A minibinder against a Fur family transcriptional regulator

The binder covers a patch of the target built from several short helices and the loops that join them. Much of this patch is positively charged, with a greasy strip of proline and leucine running through it and a few small, polar loop residues whose backbone is open to hydrogen bonding. The target is a Fur family transcriptional regulator, and the binder is an 82-residue minibinder. Every structure and every outcome described here was computed; nothing was measured at the bench.

Target sequence: MAVVEELTGREAVIQRLRDVGLRVTGPRLEVLTVLAAGGHLDVEAITTTARERLGTLTSQAVYEMLRHFQETGLVSKFDRPGLPAVFEISGPAHQHALCTSCGRVENVSATAPEPPRGALPQWRVDDAEVVFKGLCPDCRAGESAA
Starting binder sequence: SKEELFEKFGFDLKNHKVVELKYGDITVPATIHYISEDEMRVYYYDAKEGKIKSKKVKYDENEDFENNGEAEYEYILKKLLQ

On the target, the positive charge comes from Arg10, Arg18, Arg23, Arg28 and Arg53, the greasy strip from Pro27, Leu54 and Leu57, and the open loop from Gly55 to Thr58. In the starting design, binder strand 2 ran along that loop: the backbones of Tyr34 and Ile35 hydrogen-bonded to Thr56 and Thr58, while the Tyr34 ring lay on Pro27, Leu54 and Leu57. Binder Glu37 formed a salt bridge, a pairing of opposite charges, with Arg28 and also reached Met65 and His68. A second binder loop, residues 59 to 66, covered Thr25 and Val24, with Asp64 and Glu66 both paired with Arg18.

Trial 1 combined Glu61Asn and Phe65Tyr in that second loop. Glu61 had made a backbone hydrogen bond to target Arg23, and Phe65 had exchanged backbone hydrogen bonds with Val24. The pair was predicted to be tolerated, with binding about unchanged, so the starting design remained the best design so far. Both backbone contacts survived, as they can when only a side chain is swapped, though the Ile35 hydrogen bond to Thr58 was lost.

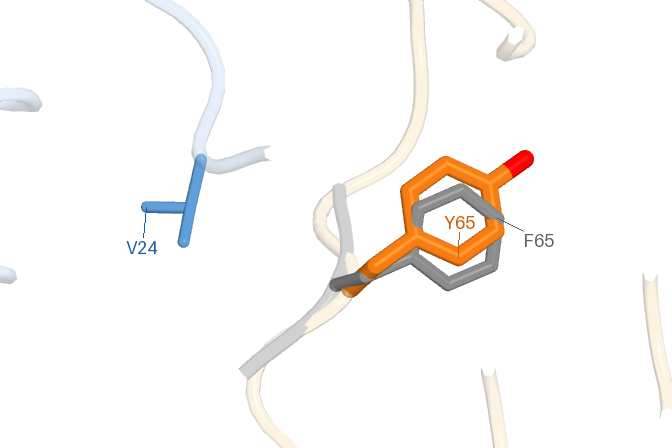
Close-up of Phe65Tyr near target Val24, with the old side chain in gray, the new one in orange and the target in blue. Only one of the repeated predictions is pictured each time, with dashes for its possible hydrogen bonds; only those that persist from model to model count as bonds in the text.

Trial 2 made one change, Asn67Arg, in the loop just before binder helix 2. Asn67 had only grazed target Arg10. The calculation disfavored the arginine, and it was not kept. The new side chain could not be placed with confidence, but a second positive charge beside Arg10 would probably be repelled.

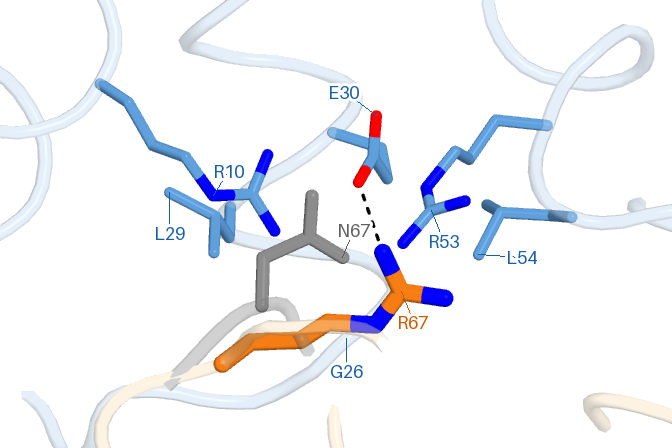
Close-up of Asn67Arg with target residues Arg10, Gly26, Leu29, Glu30, Arg53 and Leu54.

Trial 3 brought together Asp38Glu, Tyr59His and Glu66Asp, all in loops. Asp38 had lightly touched Arg23, Tyr59 had rested on Thr25 and Pro27, and Glu66 had paired with Arg18 while lying against Ile14. Predicted binding was about the same, so the set was not carried forward. His59 kept Thr25 but let go of Pro27, and Asp66 kept its salt bridge with Arg18 but no longer reached Ile14. Both acidic positions had kept their charge, which may be why so little changed.

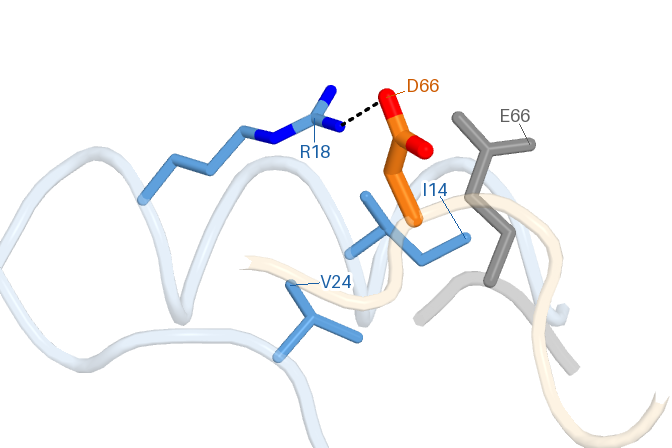
Close-up of Glu66Asp with target residues Ile14, Arg18 and Val24.

Trial 4 joined His16Glu, Glu63Phe and another use of Phe65Tyr. His16 had brushed Thr56, Glu63 had brushed Arg23, and Phe65 had its backbone pairing with Val24. The set was predicted to strengthen binding and became the best design so far. Glu16 now hydrogen-bonded to Thr56, Phe63 lay on Thr25, and Tyr65 covered Val24 and Leu29 while keeping its backbone pairing. Glu72 also gained a hydrogen bond to the backbone of Gly26, whereas Glu61 lost its bond to Arg23 and Glu66 its salt bridge with Arg18. The added aromatic surface probably helped, but the trial cannot divide the credit among the three changes.

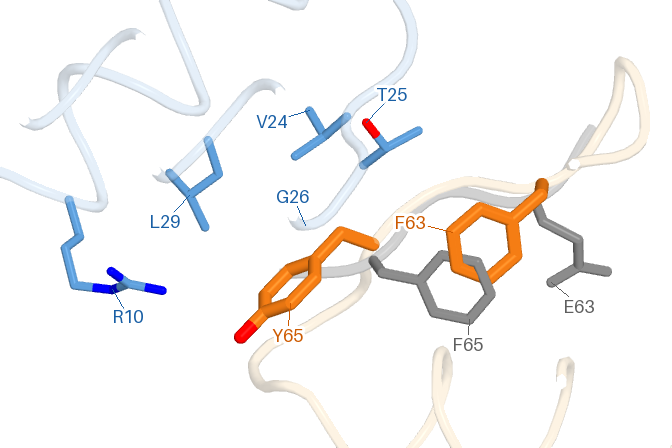
Close-up of Phe65Tyr and Glu63Phe with target residues Arg10, Val24, Thr25, Gly26 and Leu29.

Trial 5 paired Lys17Ser with Ser36Val. The Lys17 side chain had been hydrogen-bonding to the backbone of Arg53, and Ser36, on strand 2, had lightly met Ala61 and Glu64. Together the changes were predicted to be severely damaging, and neither was kept. Neither new residue settled into a reliable position, so there are no new contacts to read. Serine is much shorter than lysine and may simply not reach Arg53, but valine could share the blame.

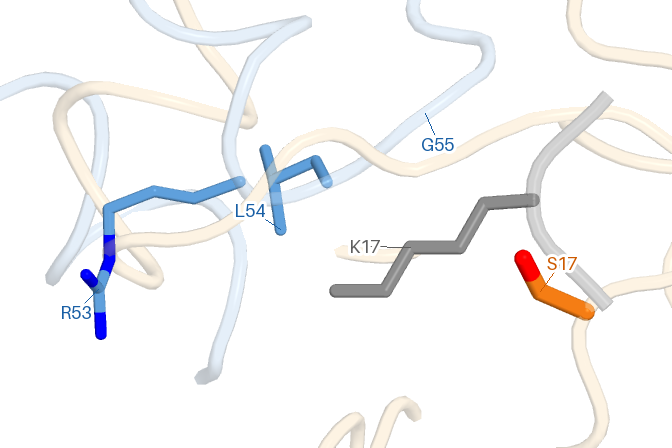
Close-up of Lys17Ser, laid onto the earlier design's pose, with target residues Arg53, Leu54 and Gly55.

Trial 6 tried Glu16His and Glu61Asp. Glu16 held its hydrogen bond to Thr56, and Glu61 was only skimming Arg23. The pair was expected to hurt binding and was dropped. His16 lay against Thr56, and Asp61 did form a salt bridge with Arg23, but elsewhere Lys17 lost its bond to the Arg53 backbone and Tyr34 lost both Leu57 and its backbone pairing with Thr58. Those losses may outweigh the new salt bridge, although Glu37 gained a backbone hydrogen bond to Thr25.

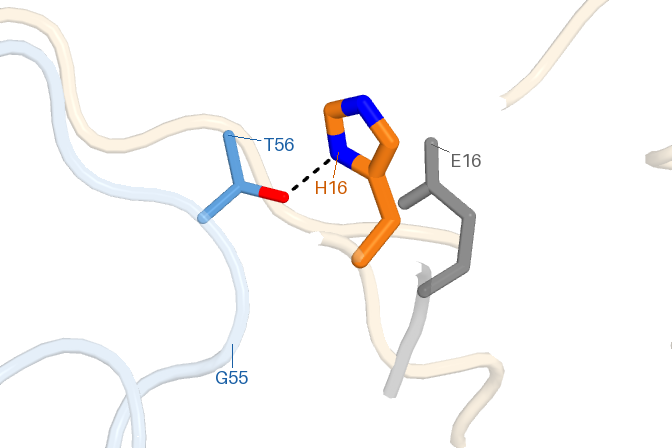
Close-up of Glu16His with target residues Gly55 and Thr56.

Trial 7 tested Glu61Asn alone. As before, Glu61 was in slight contact with Arg23. Here the predicted effect was positive, and Asn61 entered the best design so far. The contacts do not explain the gain: Asn61 touched Arg23 as lightly as glutamate had, and Glu16 lost its hydrogen bond to Thr56.

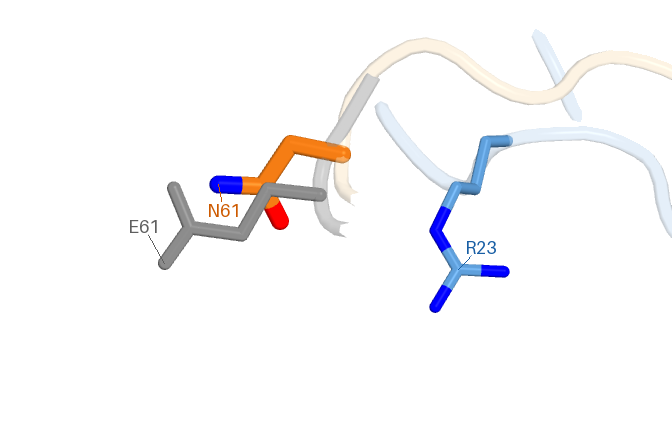
Close-up of Glu61Asn with target residue Arg23.

Trial 8 combined Glu16Ala with two strand 2 changes, Tyr34Glu and Ile35Pro. Glu16 now made only slight contact with Thr56. Tyr34 covered Pro27, Leu54 and Leu57 and paired through its backbone with Thr56 and Thr58, and Ile35 made its backbone hydrogen bond to Thr58. Binding was predicted to weaken greatly, and the best design so far stood. None of the three new residues had a dependable position. A charged glutamate is a poor match for the greasy strip that Tyr34 had covered, which is one likely reason among several.

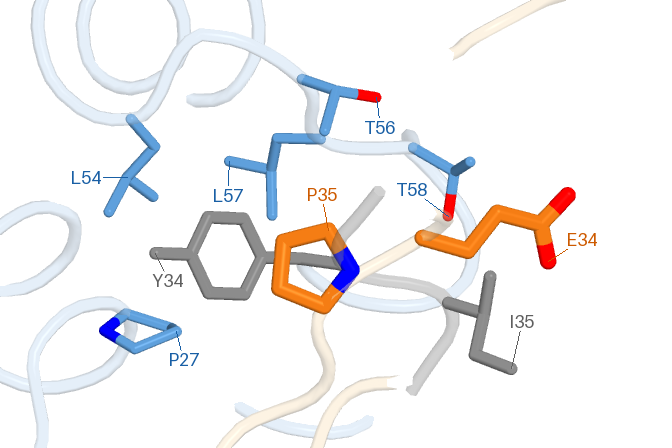
Close-up of Tyr34Glu and Ile35Pro with target residues Pro27, Leu54, Thr56, Leu57 and Thr58.

Trial 9 put Ile32Phe, Asp38Met and Tyr59Phe together. Ile32 had slight contact with Thr56, Asp38 had the same with Arg23, and Tyr59 sat on Thr25 and Pro27. The calculation strongly disfavored the combination, and it was set aside. Again the model gave no trustworthy placement for the new side chains. Methionine removes a negative charge from beside Arg23, which may have contributed, but the three effects cannot be separated.

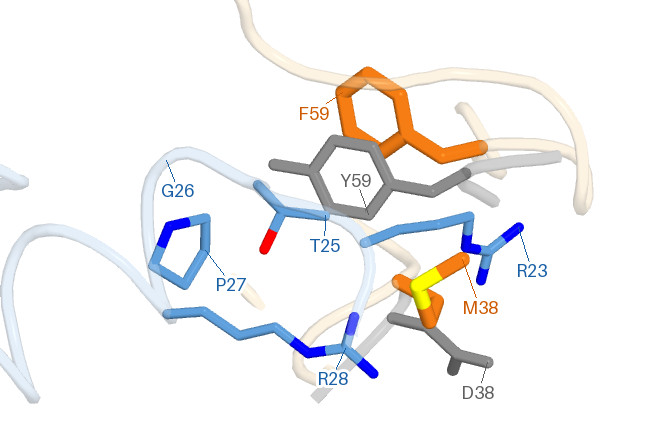
Close-up of Tyr59Phe and Asp38Met with target residues Arg23, Thr25, Gly26, Pro27 and Arg28.

Trial 10 made Lys2Pro, in binder helix 1, and Asp60Ala, in the second loop. Lys2 had no lasting contact with the target, while the Asp60 backbone hydrogen-bonded to Arg23. The pair was predicted to be advantageous, and both changes were carried forward. Ala60 kept that backbone bond, and the backbone of Asn15 regained one to Thr56. Nothing in these contacts clearly accounts for the improvement, or says which change brought it.

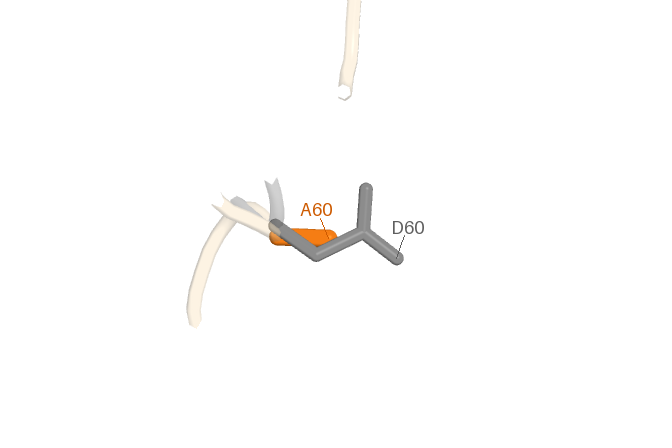
Close-up of Asp60Ala, with no target residue close enough to be drawn.

Trial 11 changed a single residue, Glu70Leu, in binder helix 2. Glu70 had no steady partner on the target. The change was predicted to be tolerated, with no real gain or loss, so Glu70 stayed. Leu70 met nothing on the target either, which fits the flat result, though Glu37 now also lay against Arg28.

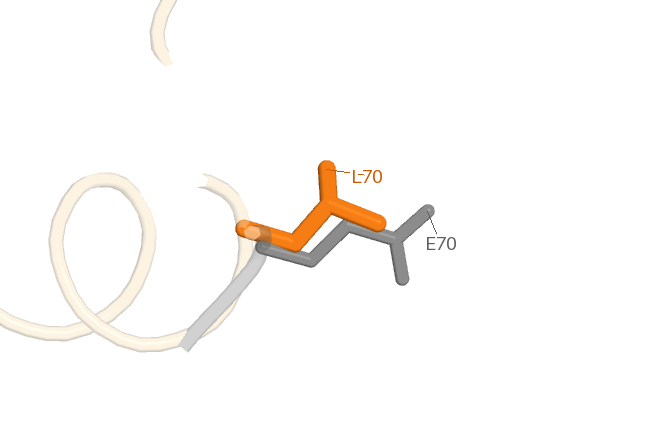
Close-up of Glu70Leu, with no target residue close enough to be drawn.

Trial 12 joined Ile35Leu with Ala60Lys. Ile35 held its backbone hydrogen bond to Thr58, and Ala60 held its own to Arg23. Predicted binding fell sharply, and the changes were not kept. Leu35 only grazed Thr58 and Ala61, and Lys60 only grazed Arg23, although the Asn61 backbone took up a hydrogen bond there. Glu37 also stopped resting on Glu64. Lysine may be repelled by Arg23, but the lost strand bond at position 35 is just as plausible a cause.

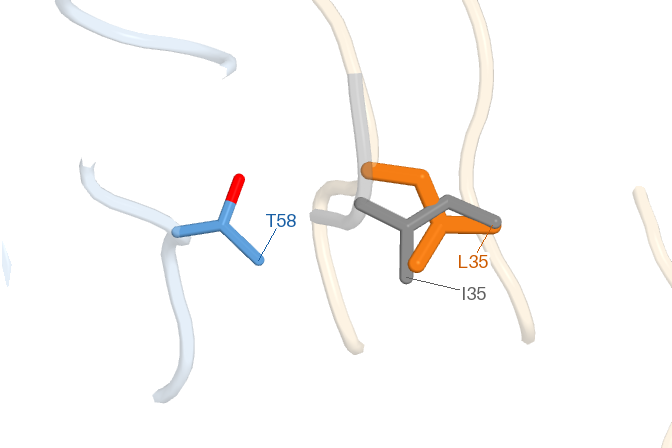
Close-up of Ile35Leu with target residue Thr58.

Trial 13 combined Ile35Leu with Asp64Glu and Asn67Asp. Ile35 was again bonded to Thr58, Asp64 formed a salt bridge with Arg18, and Asn67 had no steady contact. This set, too, was predicted to be heavily damaging and was left out. Glu64 preserved the salt bridge, but Leu35 lost the Thr58 bond, Phe63 came away from Thr25, and Asp67 sat near target Glu11. Two negative charges so close should repel, though this cannot be singled out as the cause.

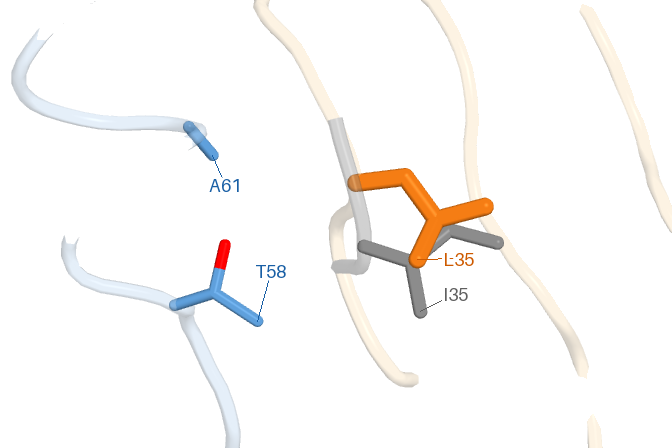
Close-up of Ile35Leu with target residues Thr58 and Ala61.

Trial 14 paired Glu37Phe with Asn61His. Glu37 was the busiest side chain in the interface: it had a salt bridge with Arg28, a hydrogen bond to His68 and packing on Glu64, Met65 and His68, plus a backbone bond to Glu64. Asn61 only skimmed Arg23. A large loss of binding was predicted, and the best design so far did not change. Phe37 still covered Arg28, Met65 and His68, and His61 gained a backbone bond to Arg23, but strand 2 lost its backbone bonds to Thr58 and Phe63 lost Thr25. Phenylalanine has no charge to offer Arg28, a likely part of the cost.

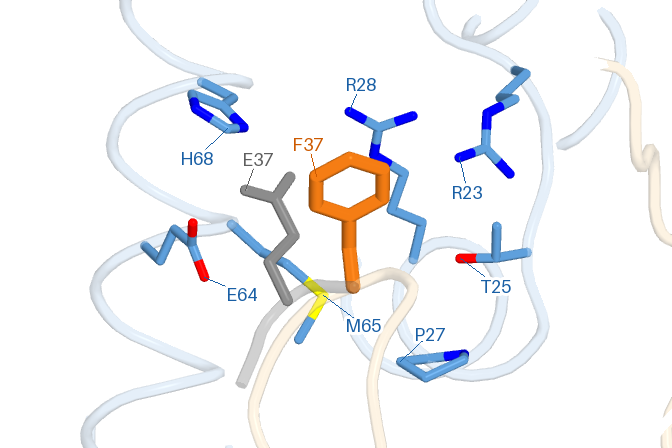
Close-up of Glu37Phe with target residues Arg23, Thr25, Pro27, Arg28, Glu64, Met65 and His68.

Trial 15 made Ser36Gly and Asp64Ile. Ser36 lightly touched Thr58, Ala61 and Glu64, and Asp64 still had its salt bridge with Arg18. The calculation favored the pair, which joined the best design so far. Gly36 kept the same light touches, while Ile64 had no lasting contact and the Arg18 salt bridge was gone. Tyr65 also lost its backbone pairing with Val24. In return, Ile35 packed on Thr58, Glu37 on Arg28, and Asp38 formed a salt bridge with Arg28. That opposite-charge pairing may have made up for the one lost at Arg18.

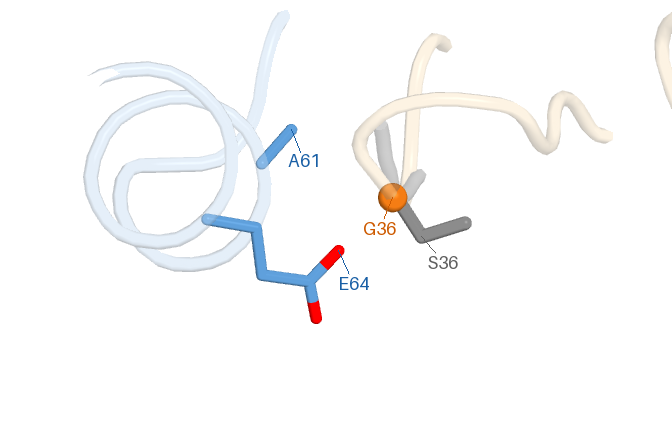
Close-up of Ser36Gly with target residues Ala61 and Glu64.

Trial 16 was Lys58Glu alone, on strand 4. Lys58 had no steady contact with the target. Despite the reversed charge, predicted binding was essentially unchanged, and lysine stayed. Glu58 found no partner either, consistent with a position away from the interface.

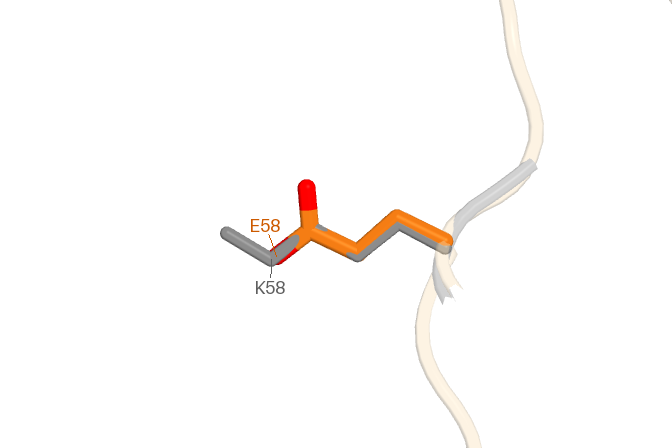
Close-up of Lys58Glu, with no target residue close enough to be drawn.

Trial 17 combined Phe9His, in helix 1, with Glu70Leu. Neither original residue had a lasting target contact. The pair was predicted to be neutral and was not adopted. Neither new side chain reached the target, and the Tyr65 hydrogen bond to Arg10 disappeared without a visible penalty.

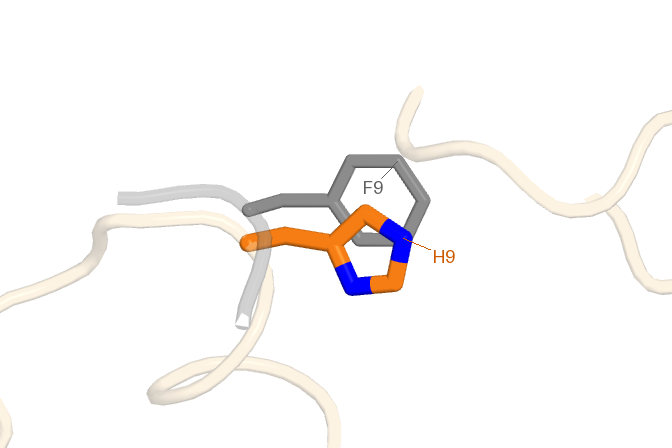
Close-up of Phe9His, with no target residue close enough to be drawn.

Trial 18 tested Phe9His by itself, again starting from a residue without a steady contact. It made no appreciable difference to predicted binding, and Phe9 stayed. His9 remained clear of the target, and Lys17 gained packing on Leu54.

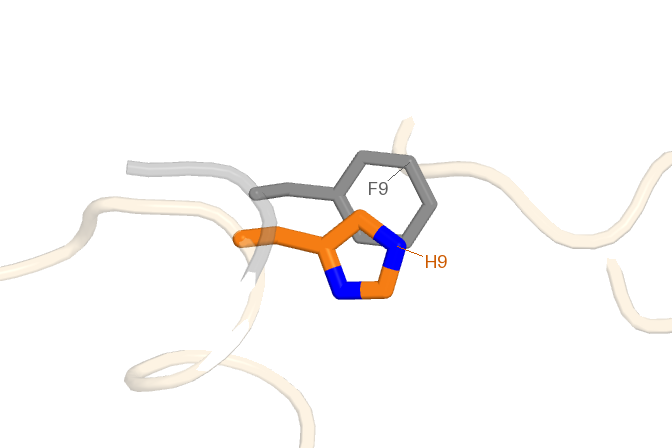
Close-up of Phe9His, with no target residue close enough to be drawn.

The best design overall was therefore the one reached in trial 15. It carries Lys2Pro, His16Glu, Ser36Gly, Asp60Ala, Glu61Asn, Glu63Phe, Asp64Ile and Phe65Tyr, and is predicted to bind far better than the starting design.

Final binder sequence: SPEELFEKFGFDLKNEKVVELKYGDITVPATIHYIGEDEMRVYYYDAKEGKIKSKKVKYANNFIYENNGEAEYEYILKKLLQ

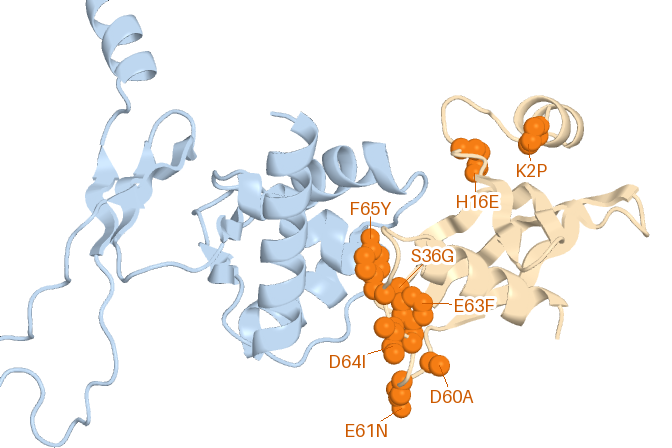
The whole final complex, with the target in pale blue, the binder in pale orange and the side chains that differ from the start as orange spheres.

The predictions favor a binder that lays strand 2 along the target's 55 to 58 loop. Position 34 suits a large aromatic side chain on Pro27, Leu54 and Leu57, and position 35 suits isoleucine, whose backbone meets Thr58. Every trial that altered either one was strongly disfavored, always alongside other changes. Position 37 seems to want an acid for Arg28 and His68, and position 17 a long lysine reaching the Arg53 backbone, each with the same reservation. An acid also looks suitable at 38: glutamate was tolerated there, while methionine appeared only in a failing set.

In the second loop, aromatic residues at 59, 63 and 65 cover Thr25 and its neighbors. Phenylalanine at 63 and tyrosine at 65 arrived together in a favored set, while histidine at 59 was tolerated in company. Asparagine at 61 is the one helpful change that was isolated, and its contacts do not say why. Position 60 accepted alanine, but lysine there was part of a strongly disfavored pair.

More charge is not automatically better. The new salt bridge from Asp61 to Arg23 came in a losing pair, and the one from Asp64 to Arg18 was given up in a winning one. Position 67 is best left uncharged: arginine alone was predicted to hurt, and aspartate appeared in a failing set. Positions 9, 58 and 70 have no steady contact, and the changes tried there made little difference, so they are better places to adjust other properties than to seek affinity.